Tuning a minibinder against a Nocardia sensor domain-containing protein

The starting design is a 68-residue minibinder that lays its first strand across a sensor domain-containing protein from Nocardia.

Target: MGDQFSGAISRATTSYSDPNFASIDIDAASYADDGAAQAFSSIQQLLRQCTEYSGTDADRNSLSYRIDKFQQPPIGDVSVAFEVRTSSQGMSLYSAATLIMVGSSVVQIAESAPQPIDPSAFHDLAERQVHRFKGIQGP

Starting binder: MEATLRVPILVPVRPERLESDSVYRLRAAHPSADREVDAELRPEPGVLSVGDRLFRRHELTLRARPAR

In silico complex, binder last:
């Protein structure tokens, strides 16, 4: 159980669900010094090197995951987006995430769904969350 | 130098597994001699029913660390 935001001096998480079982998760972490840039860079490096995984579940069904680029306009100071396609039992399941650096903070917005995720809708969602994050972080 | 990434995903499950705490370990398809990469699926709250199929929310965790 690793900590994605190791070294953070503060964290916040928020989750939303909708009736179609699209789950939306927002995670934010703030750092001292240049910690946000280091955290962002570490995840970026991981994404470049490790894109396909497979294994089995408790019922011996195959599970496979593929991480691909997810084309998104930039958000914040720098951002990287990716999608995860899960294959199991003849079905495809979908997640998309974007990791965004804003000042001394890193924000991840992620969505999971049983259908492909609309890139435009996901971008609009992510932009609203970053805008809300900045507005809440008054002086 | 360890890097960790966590992403929510849906996993198909049988009804008997809806309250299971089983963690599933995954292997990278293209292992590197210089890096060890671990991936796990850990169950979380959240169940979806579509027709007669059930899906349970899991957290996919990816970790990369030097091979030694």
């Amino acid at each position: 159980m690793g900590d994605q935001f190791s070294g953070a001096i503060s964290r916040a998480t928020t989750s939303y669900s909708d009736p179609n079982f699209a789950s939306i998760d927002i995670d934010a972490a703030s750092y001292a010094d240049d910690g946000a840039a280091q955290a962002f860079s570490s995840i970026q490096q991981l994404l470049r090197q490790c894109t396909e995984y497979s294994g089995t579940d408790a019922d011996r069904n195959s599970l496979s995951y593929r991480i691909d680029k997810f084309q998104q306009p930039p958000i914040g100071d720098v951002s990287v987006a990716f999608e995860v396609r899960t294959s199991s039992q003849g079905m495809s399941l979908y997640s998309a995430a974007t990791l965004i650096m804003v000042g001394s903070s890193v924000v991840q917005i992620a969505e999971s769904a049983p259908q492909p995720i609309d890139p435009s809708a996901f971008h609009d969602l992510a932009e609203r969350q970053v805008h809300r994050f900045k507005g809440i972080q008054g002086p | 130098m360890e890097a960790t990434l966590r992403v929510p995903i849906l996993v198909p499950v049988r009804p008997e597994r809806l309250e299971s705490d089983s963690v599933y370990r995954l292997r990278a398809a293209h292992p590197s001699a210089d890096r060890e990469v671990d991936a796990e699926l850990r169950p979380e709250p959240g169940v979806l029913s579509v027709g007669d199929r059930l899906f349970r929310r899991h957290e996919l965790t990816l970790r990369a660390r030097p091979a030694r």

Binder Leu5, Val7 and Ile9 cover a hydrophobic surface formed by target Leu46, Leu47, Phe82 and Tyr65. A long binder loop pairs its backbone with target Glu52 and Ser54 and reaches target Asp59 through arginine side chains.

All structures and outcomes here come from computation, with no affinity measured. Each step makes swaps in the parent, the best binder so far, and is judged against it.

Step 1 combines p.Leu10Val, at a strand residue touching target Ala113 and Pro114, with p.Arg63Phe, at one touching target Met1. The pair is predicted to diminish binding greatly. No reliable placement emerges, so contacts cannot explain the loss.

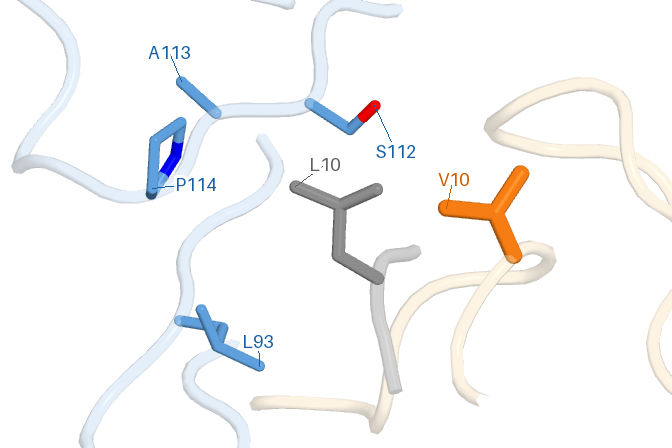
Binder p.Leu10Val is overlaid on the parent's pose near target Ala113 and Pro114, with the old side chain gray, the new one orange and target residues blue. Here and below, any dashes link polar atoms that lie close in one sampled model; a bond that most other predictions lack is treated as absent in the text.

Step 2 makes p.Met1Phe, where the binder has no lasting contact, and p.Arg63Tyr, beside target Met1. Predicted affinity is far lower, and the placement is again uncertain. Both steps put a ring at position 63, but neither isolates it.

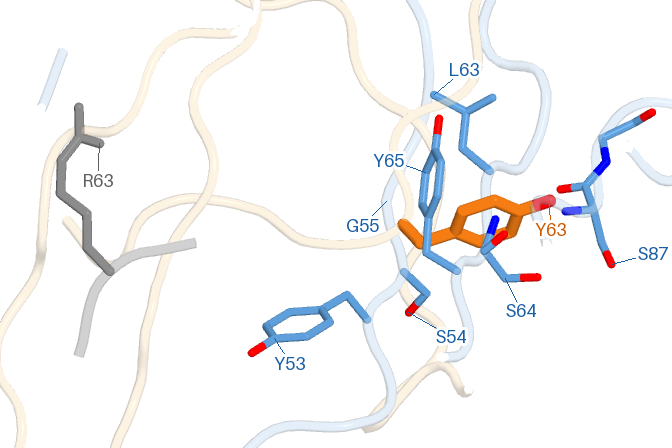
Binder p.Arg63Tyr is overlaid on the parent's pose, with target Tyr53, Leu63 and Tyr65 drawn.

Step 3 pairs p.Ala29Lys, where the loop backbone bonds to target Glu52, with p.Arg35Leu, at a strand residue hydrogen-bonded to target Gln49. This is predicted to boost binding, and both swaps enter the parent. Lys29 keeps the backbone bond, lies along target Tyr53 and Ser54, and hydrogen-bonds to target Ser64. Leu35 rests against target Gln49, which now bonds to binder Ser32. Lysine's reach may help, though either swap could be responsible.

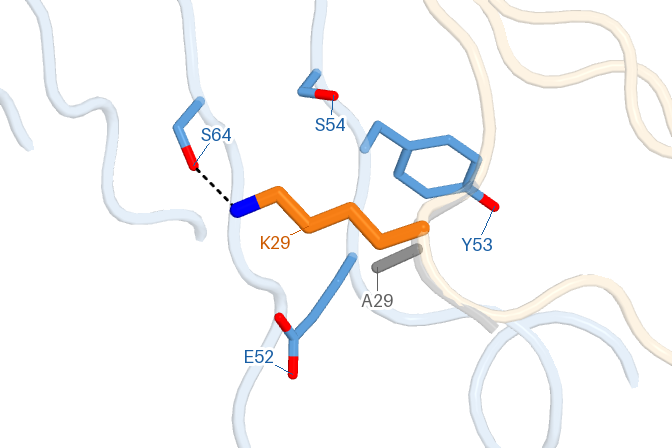
Binder p.Ala29Lys appears with target Glu52, Tyr53, Ser54 and Ser64.

Step 4 tries p.Leu26Phe, at a loop residue nestled against target Tyr53, Ser54 and Tyr65. The calculation disfavors it. The ring trades target Tyr53 for Gly55, Thr56 and Leu63, while binder Lys29 loses target Tyr53 and Ser64. The extra bulk probably unsettles the loop.

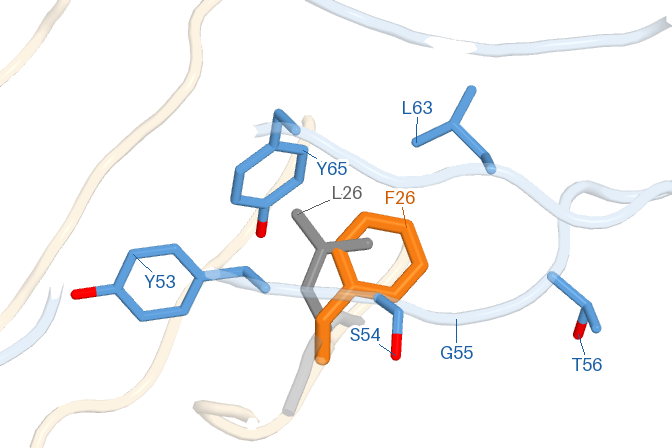
Binder p.Leu26Phe appears among target Tyr53, Gly55, Thr56 and Tyr65.

Step 5 repeats p.Leu26Phe and adds p.Leu48Met, on the third strand against target Phe21 and Pro114. The combination is predicted to be deleterious. Phe26 again leaves target Tyr53, and Met48 exchanges target Pro114 for Ala22. The ring alone could account for the decline.

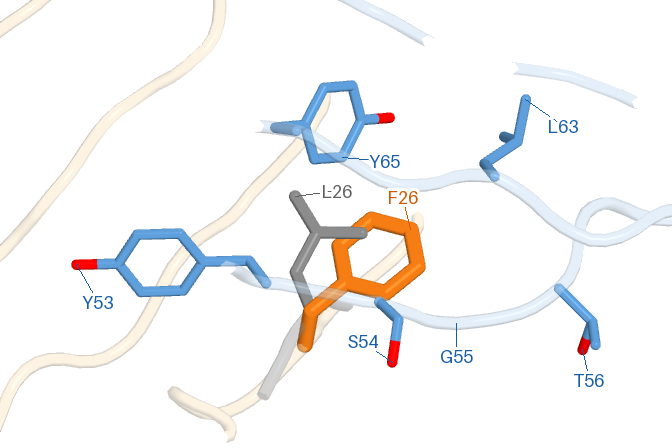
Binder p.Leu26Phe is shown with target Tyr53, Ser54, Leu63 and Tyr65.

Step 6 brings p.Thr4Lys, beside target Asp3 and Gln4; p.Lys29Gln, at the link to target Ser64; and p.Arg57Lys, at a residue bonded to target Ser23 and Asp25. Predicted affinity is lower. Both new lysines keep those partners, but Gln29 bonds to target Ser54 instead of Ser64. Its shorter reach is one possible cause.

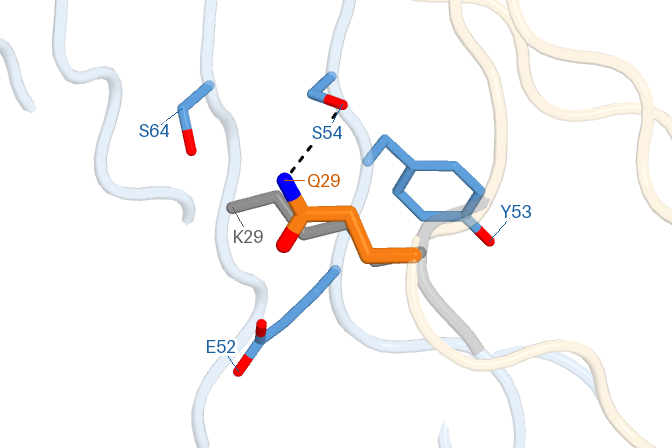
Binder p.Lys29Gln is drawn with target Glu52, Ser54 and Ser64.

Step 7 makes p.Leu62Lys, on the fourth strand against target Leu46 and Tyr53. It is predicted to be very harmful. Lys62 finds no stable partner, the binder shifts, and binder Leu5 loses target Leu47. This hydrophobic patch probably cannot compensate for stripping water from a charged group.

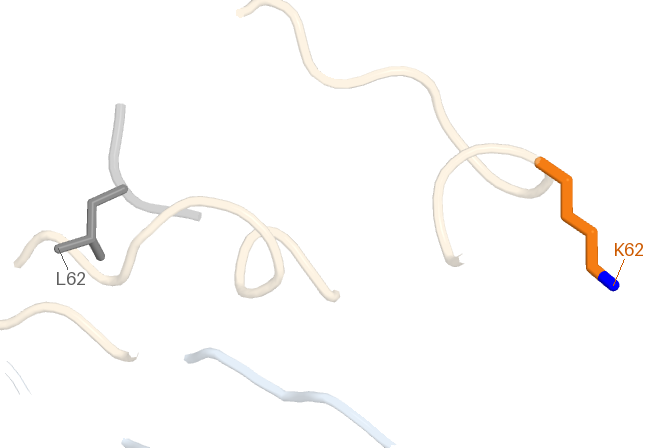
Binder p.Leu62Lys is shown with the parent overlaid on the variant's pose.

Step 8 joins p.Arg53Asn, against target Met91, with p.Arg57Leu, at the hydrogen bond to target Ser23 and salt bridge to Asp25. The pair is predicted to be neutral, so the parent stays. Asn53 still touches target Met91, and Leu57 touches target Ser23. The lost salt bridge seems dispensable, perhaps because water competes for those charges.

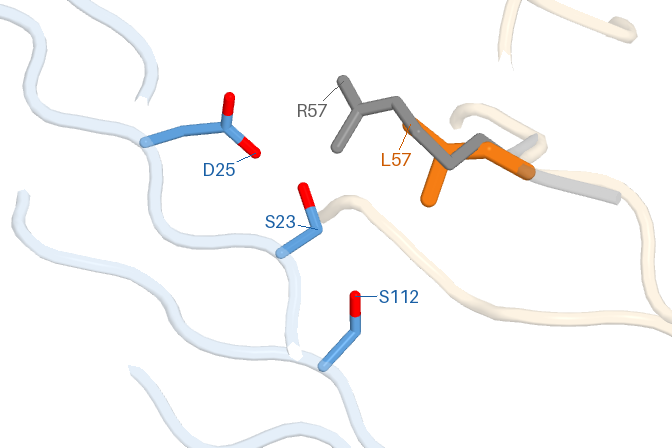
Binder p.Arg57Leu appears with target Ser23, Asp25 and Ser112.

Step 9 tests p.Arg14Ile, at a loop residue salt-bridged to target Asp59. The swap is predicted to diminish binding. Ile14 makes no lasting contact, and binder Lys29 loses target Ser64. This charge pair appears to matter more than the one at position 57.

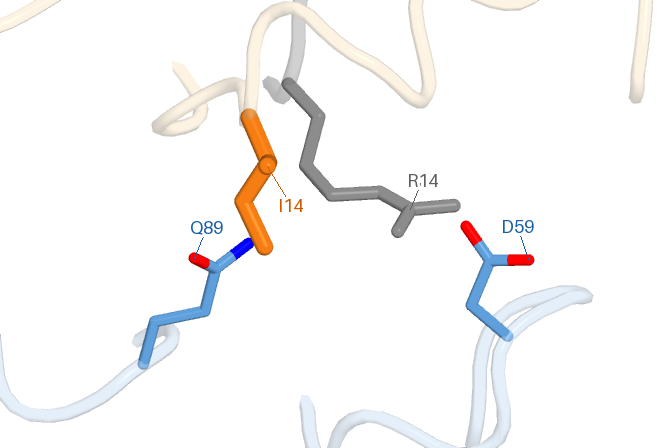
Binder p.Arg14Ile is drawn with target Asp59 and Gln89.

Step 10 combines p.Tyr24Arg, against target Asp57, Ala58 and Leu63; p.Leu26Tyr, against target Tyr53, Ser54 and Tyr65; and p.Leu41Ala, also against Tyr65. The set is disfavored by the calculation. Arg24 keeps only target Leu63, Tyr26 adds that same contact, and Ala41 falls out of reach. Lost packing may be to blame, or the ring at 26, which again coincides with binder Lys29 releasing target Ser64.

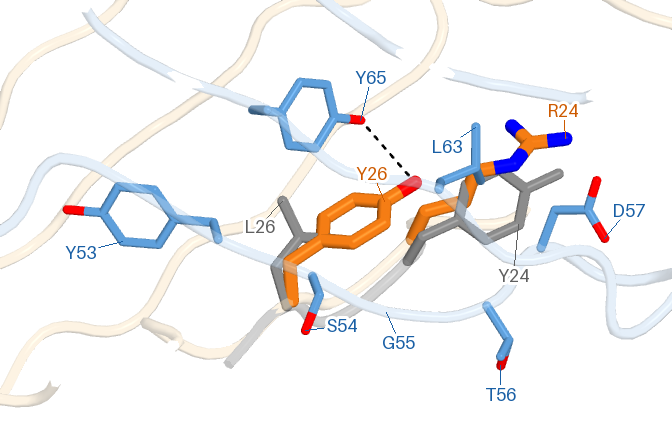
Binder p.Leu26Tyr and p.Tyr24Arg appear with target Tyr53, Asp57, Leu63 and Tyr65.

Step 11 makes p.Ala28Phe, beside target Tyr53; p.Leu35Ala, beside target Gln49; and p.Leu48Ala, beside target Phe21 and Pro114. Predicted affinity is much lower. Phe28 gains target Cys50, but Ala35 only grazes target Gln49, Ala48 loses target Pro114, and binder Lys29 and Ser32 lose hydrogen bonds. Loop crowding and thinner packing may both contribute.

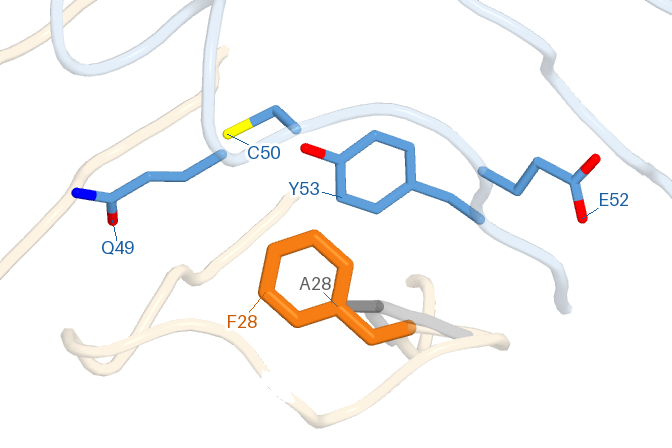
Binder p.Ala28Phe is shown with target Gln49, Cys50 and Tyr53.

Step 12 introduces p.Arg17Tyr, at a salt bridge to target Asp59; p.Phe55Leu, against target Met91 and Leu93; and p.Leu60Pro, at a strand residue just brushing target Val84. The calculation strongly disfavors them. There is no dependable pose to interpret, although proline, lacking a backbone amide hydrogen, often disrupts strands.

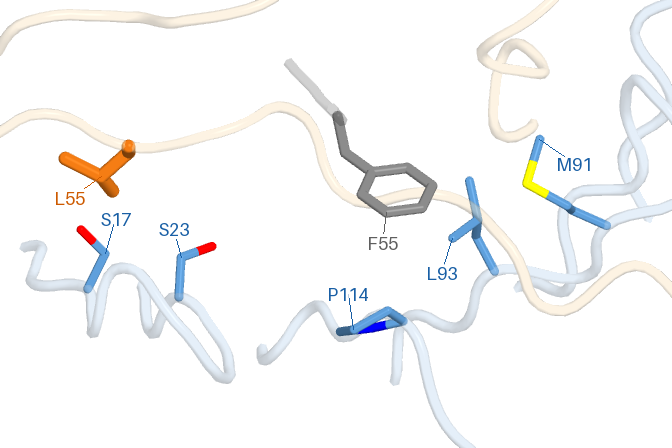
Binder p.Phe55Leu is overlaid on the parent's pose near target Met91 and Leu93.

Step 13 alters the loop with p.Arg17Gln, at target Asp59; p.Tyr24Gly, at target Asp57, Ala58 and Leu63; and p.Ala28Pro, at target Tyr53. Together they are predicted to be harmful. Gln17 replaces the salt bridge with a hydrogen bond, Gly24 hardly reaches the target, and Pro28 keeps its partner. Binder Ile9 and Leu41 lose target Tyr65, suggesting that the disturbance spreads beyond the loop.

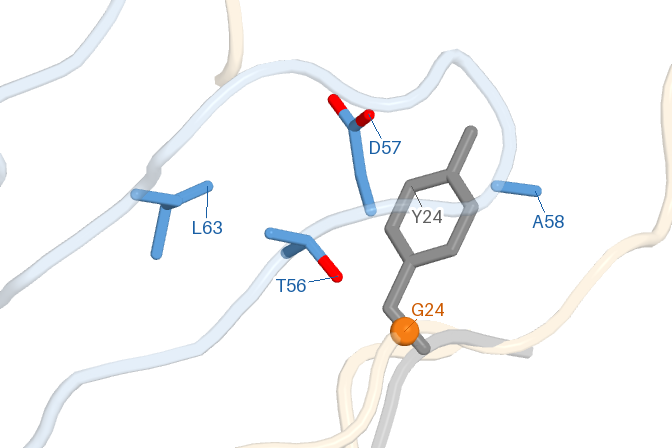
Binder p.Tyr24Gly appears with target Asp57, Ala58 and Leu63.

Step 14 couples p.Lys29Tyr, along target Glu52 to Ser54 and bonded to Ser64, with p.Arg53Leu, against target Met91. The result is predicted to be deleterious. Leu53 preserves its contact, whereas Tyr29 retains only the backbone bond to target Glu52, making the loss of lysine the likelier cause.

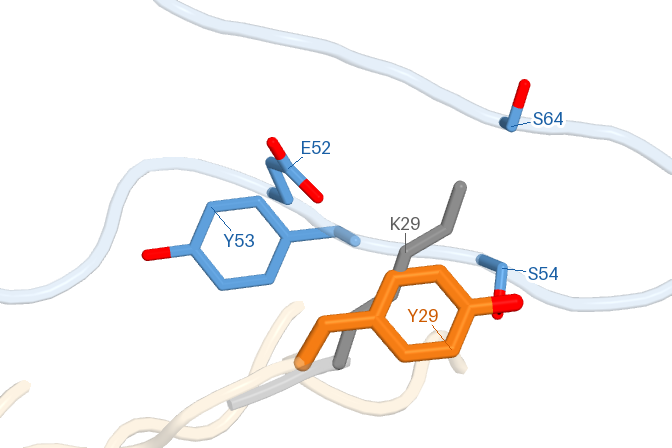
Binder p.Lys29Tyr is drawn with target Glu52, Tyr53, Ser54 and Ser64.

Step 15 makes p.Ile9Val, on the first strand against target Tyr65. It is predicted to be beneficial and is carried forward. Val9 keeps that contact, while binder Leu10 gains target Leu93 and binder Ala64 regains target Leu46. Valine is still branched and suited to a strand, and its smaller size may let neighbors settle closer.

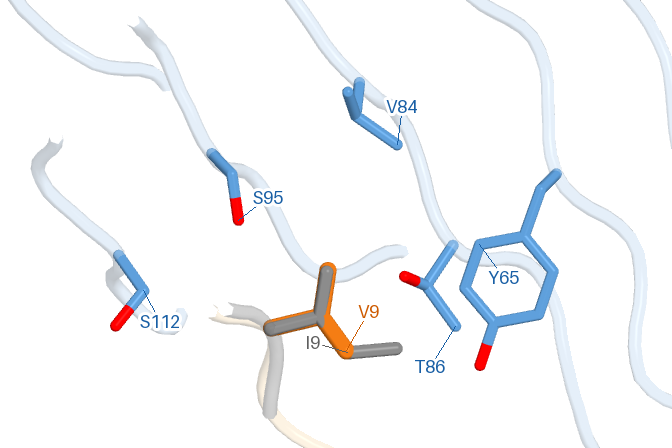
Binder p.Ile9Val appears among target Tyr65, Val84 and Thr86.

Step 16 combines p.His30Arg, in the loop against target Glu52; p.Leu41Val, against target Tyr65; and p.Thr61Ile, at a strand position without a regular target partner. Predicted affinity is higher, and all three join the parent. Arg30 forms a salt bridge with target Glu52, Val41 keeps its contact, and Ile61 stays off the interface. The charge pair is a plausible reason, but valine and isoleucine may also steady their strands.

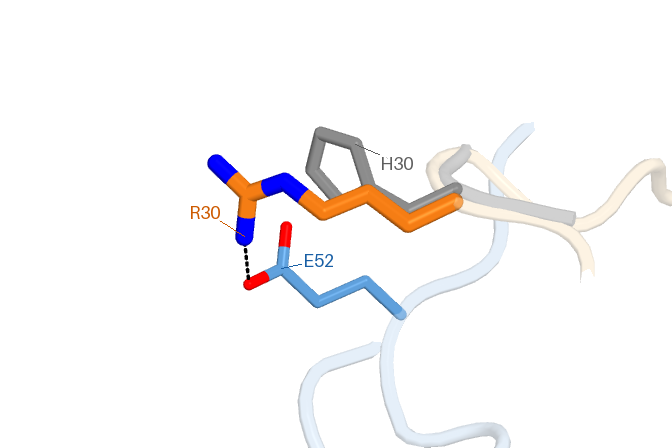
Binder p.His30Arg is shown with target Glu52.

Step 17 pairs p.Pro8Tyr, at a residue touching target Ala110 and backbone-bonded to target Ser95, with p.Phe55Tyr, against target Met91 and Leu93. This is predicted to diminish binding sharply. Tyr8 keeps the backbone bond but trades target Ala110 for Asp25, and Tyr55 trades target Met91 for Pro114. Larger, more polar side chains may fit these sites poorly, though their effects are not separated.

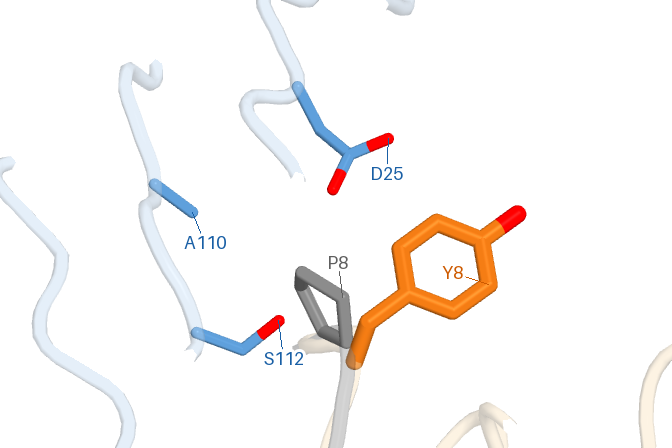
Binder p.Pro8Tyr appears with target Asp25, Ala110 and Ser112.

The best design comes from step 16 and carries p.Ile9Val, p.Ala29Lys, p.His30Arg, p.Arg35Leu, p.Leu41Val and p.Thr61Ile. Its interface is modelled confidently, and its predicted affinity is far higher than the starting design's.

Final binder: MEATLRVPVLVPVRPERLESDSVYRLRAKRPSADLEVDAEVRPEPGVLSVGDRLFRRHELILRARPAR

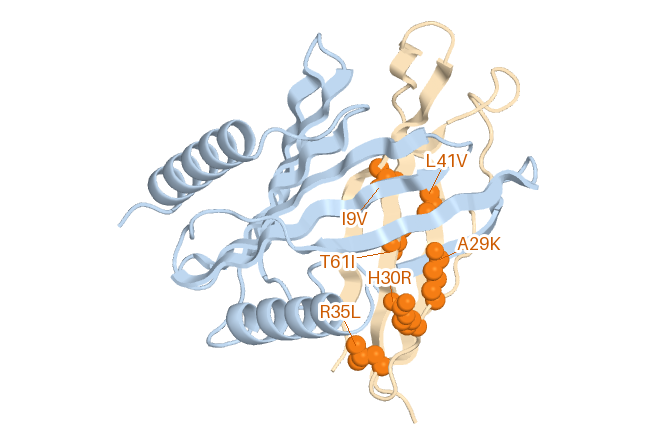
The final complex shows the target in pale blue and the binder in pale orange, with side chains that differ from the start as orange spheres.

Against this target, the predictions favor compact hydrophobic side chains over target Leu46, Tyr53 and Tyr65. The clearest evidence is for binder Val9, Leu26 and Leu62, each tested by a single swap. Binder Pro8, Leu10, Tyr24, Leu35, Val41, Leu48 and Phe55 extend the packing, though they were changed only in combinations.

In the loop, the predictions favor backbone pairing with target Glu52 and Ser54, supported by long, positively charged side chains: binder Arg14 and Arg17 near target Asp59, Lys29 reaching target Ser64, and Arg30 meeting target Glu52. Binder positions 53 and 57 look more tolerant. The calculations argue against lysine at 62, a ring at 26 and removing the charge at 14, and, less certainly, against bulky rings at 8, 28 and 63 or trimming packing residues to alanine or glycine.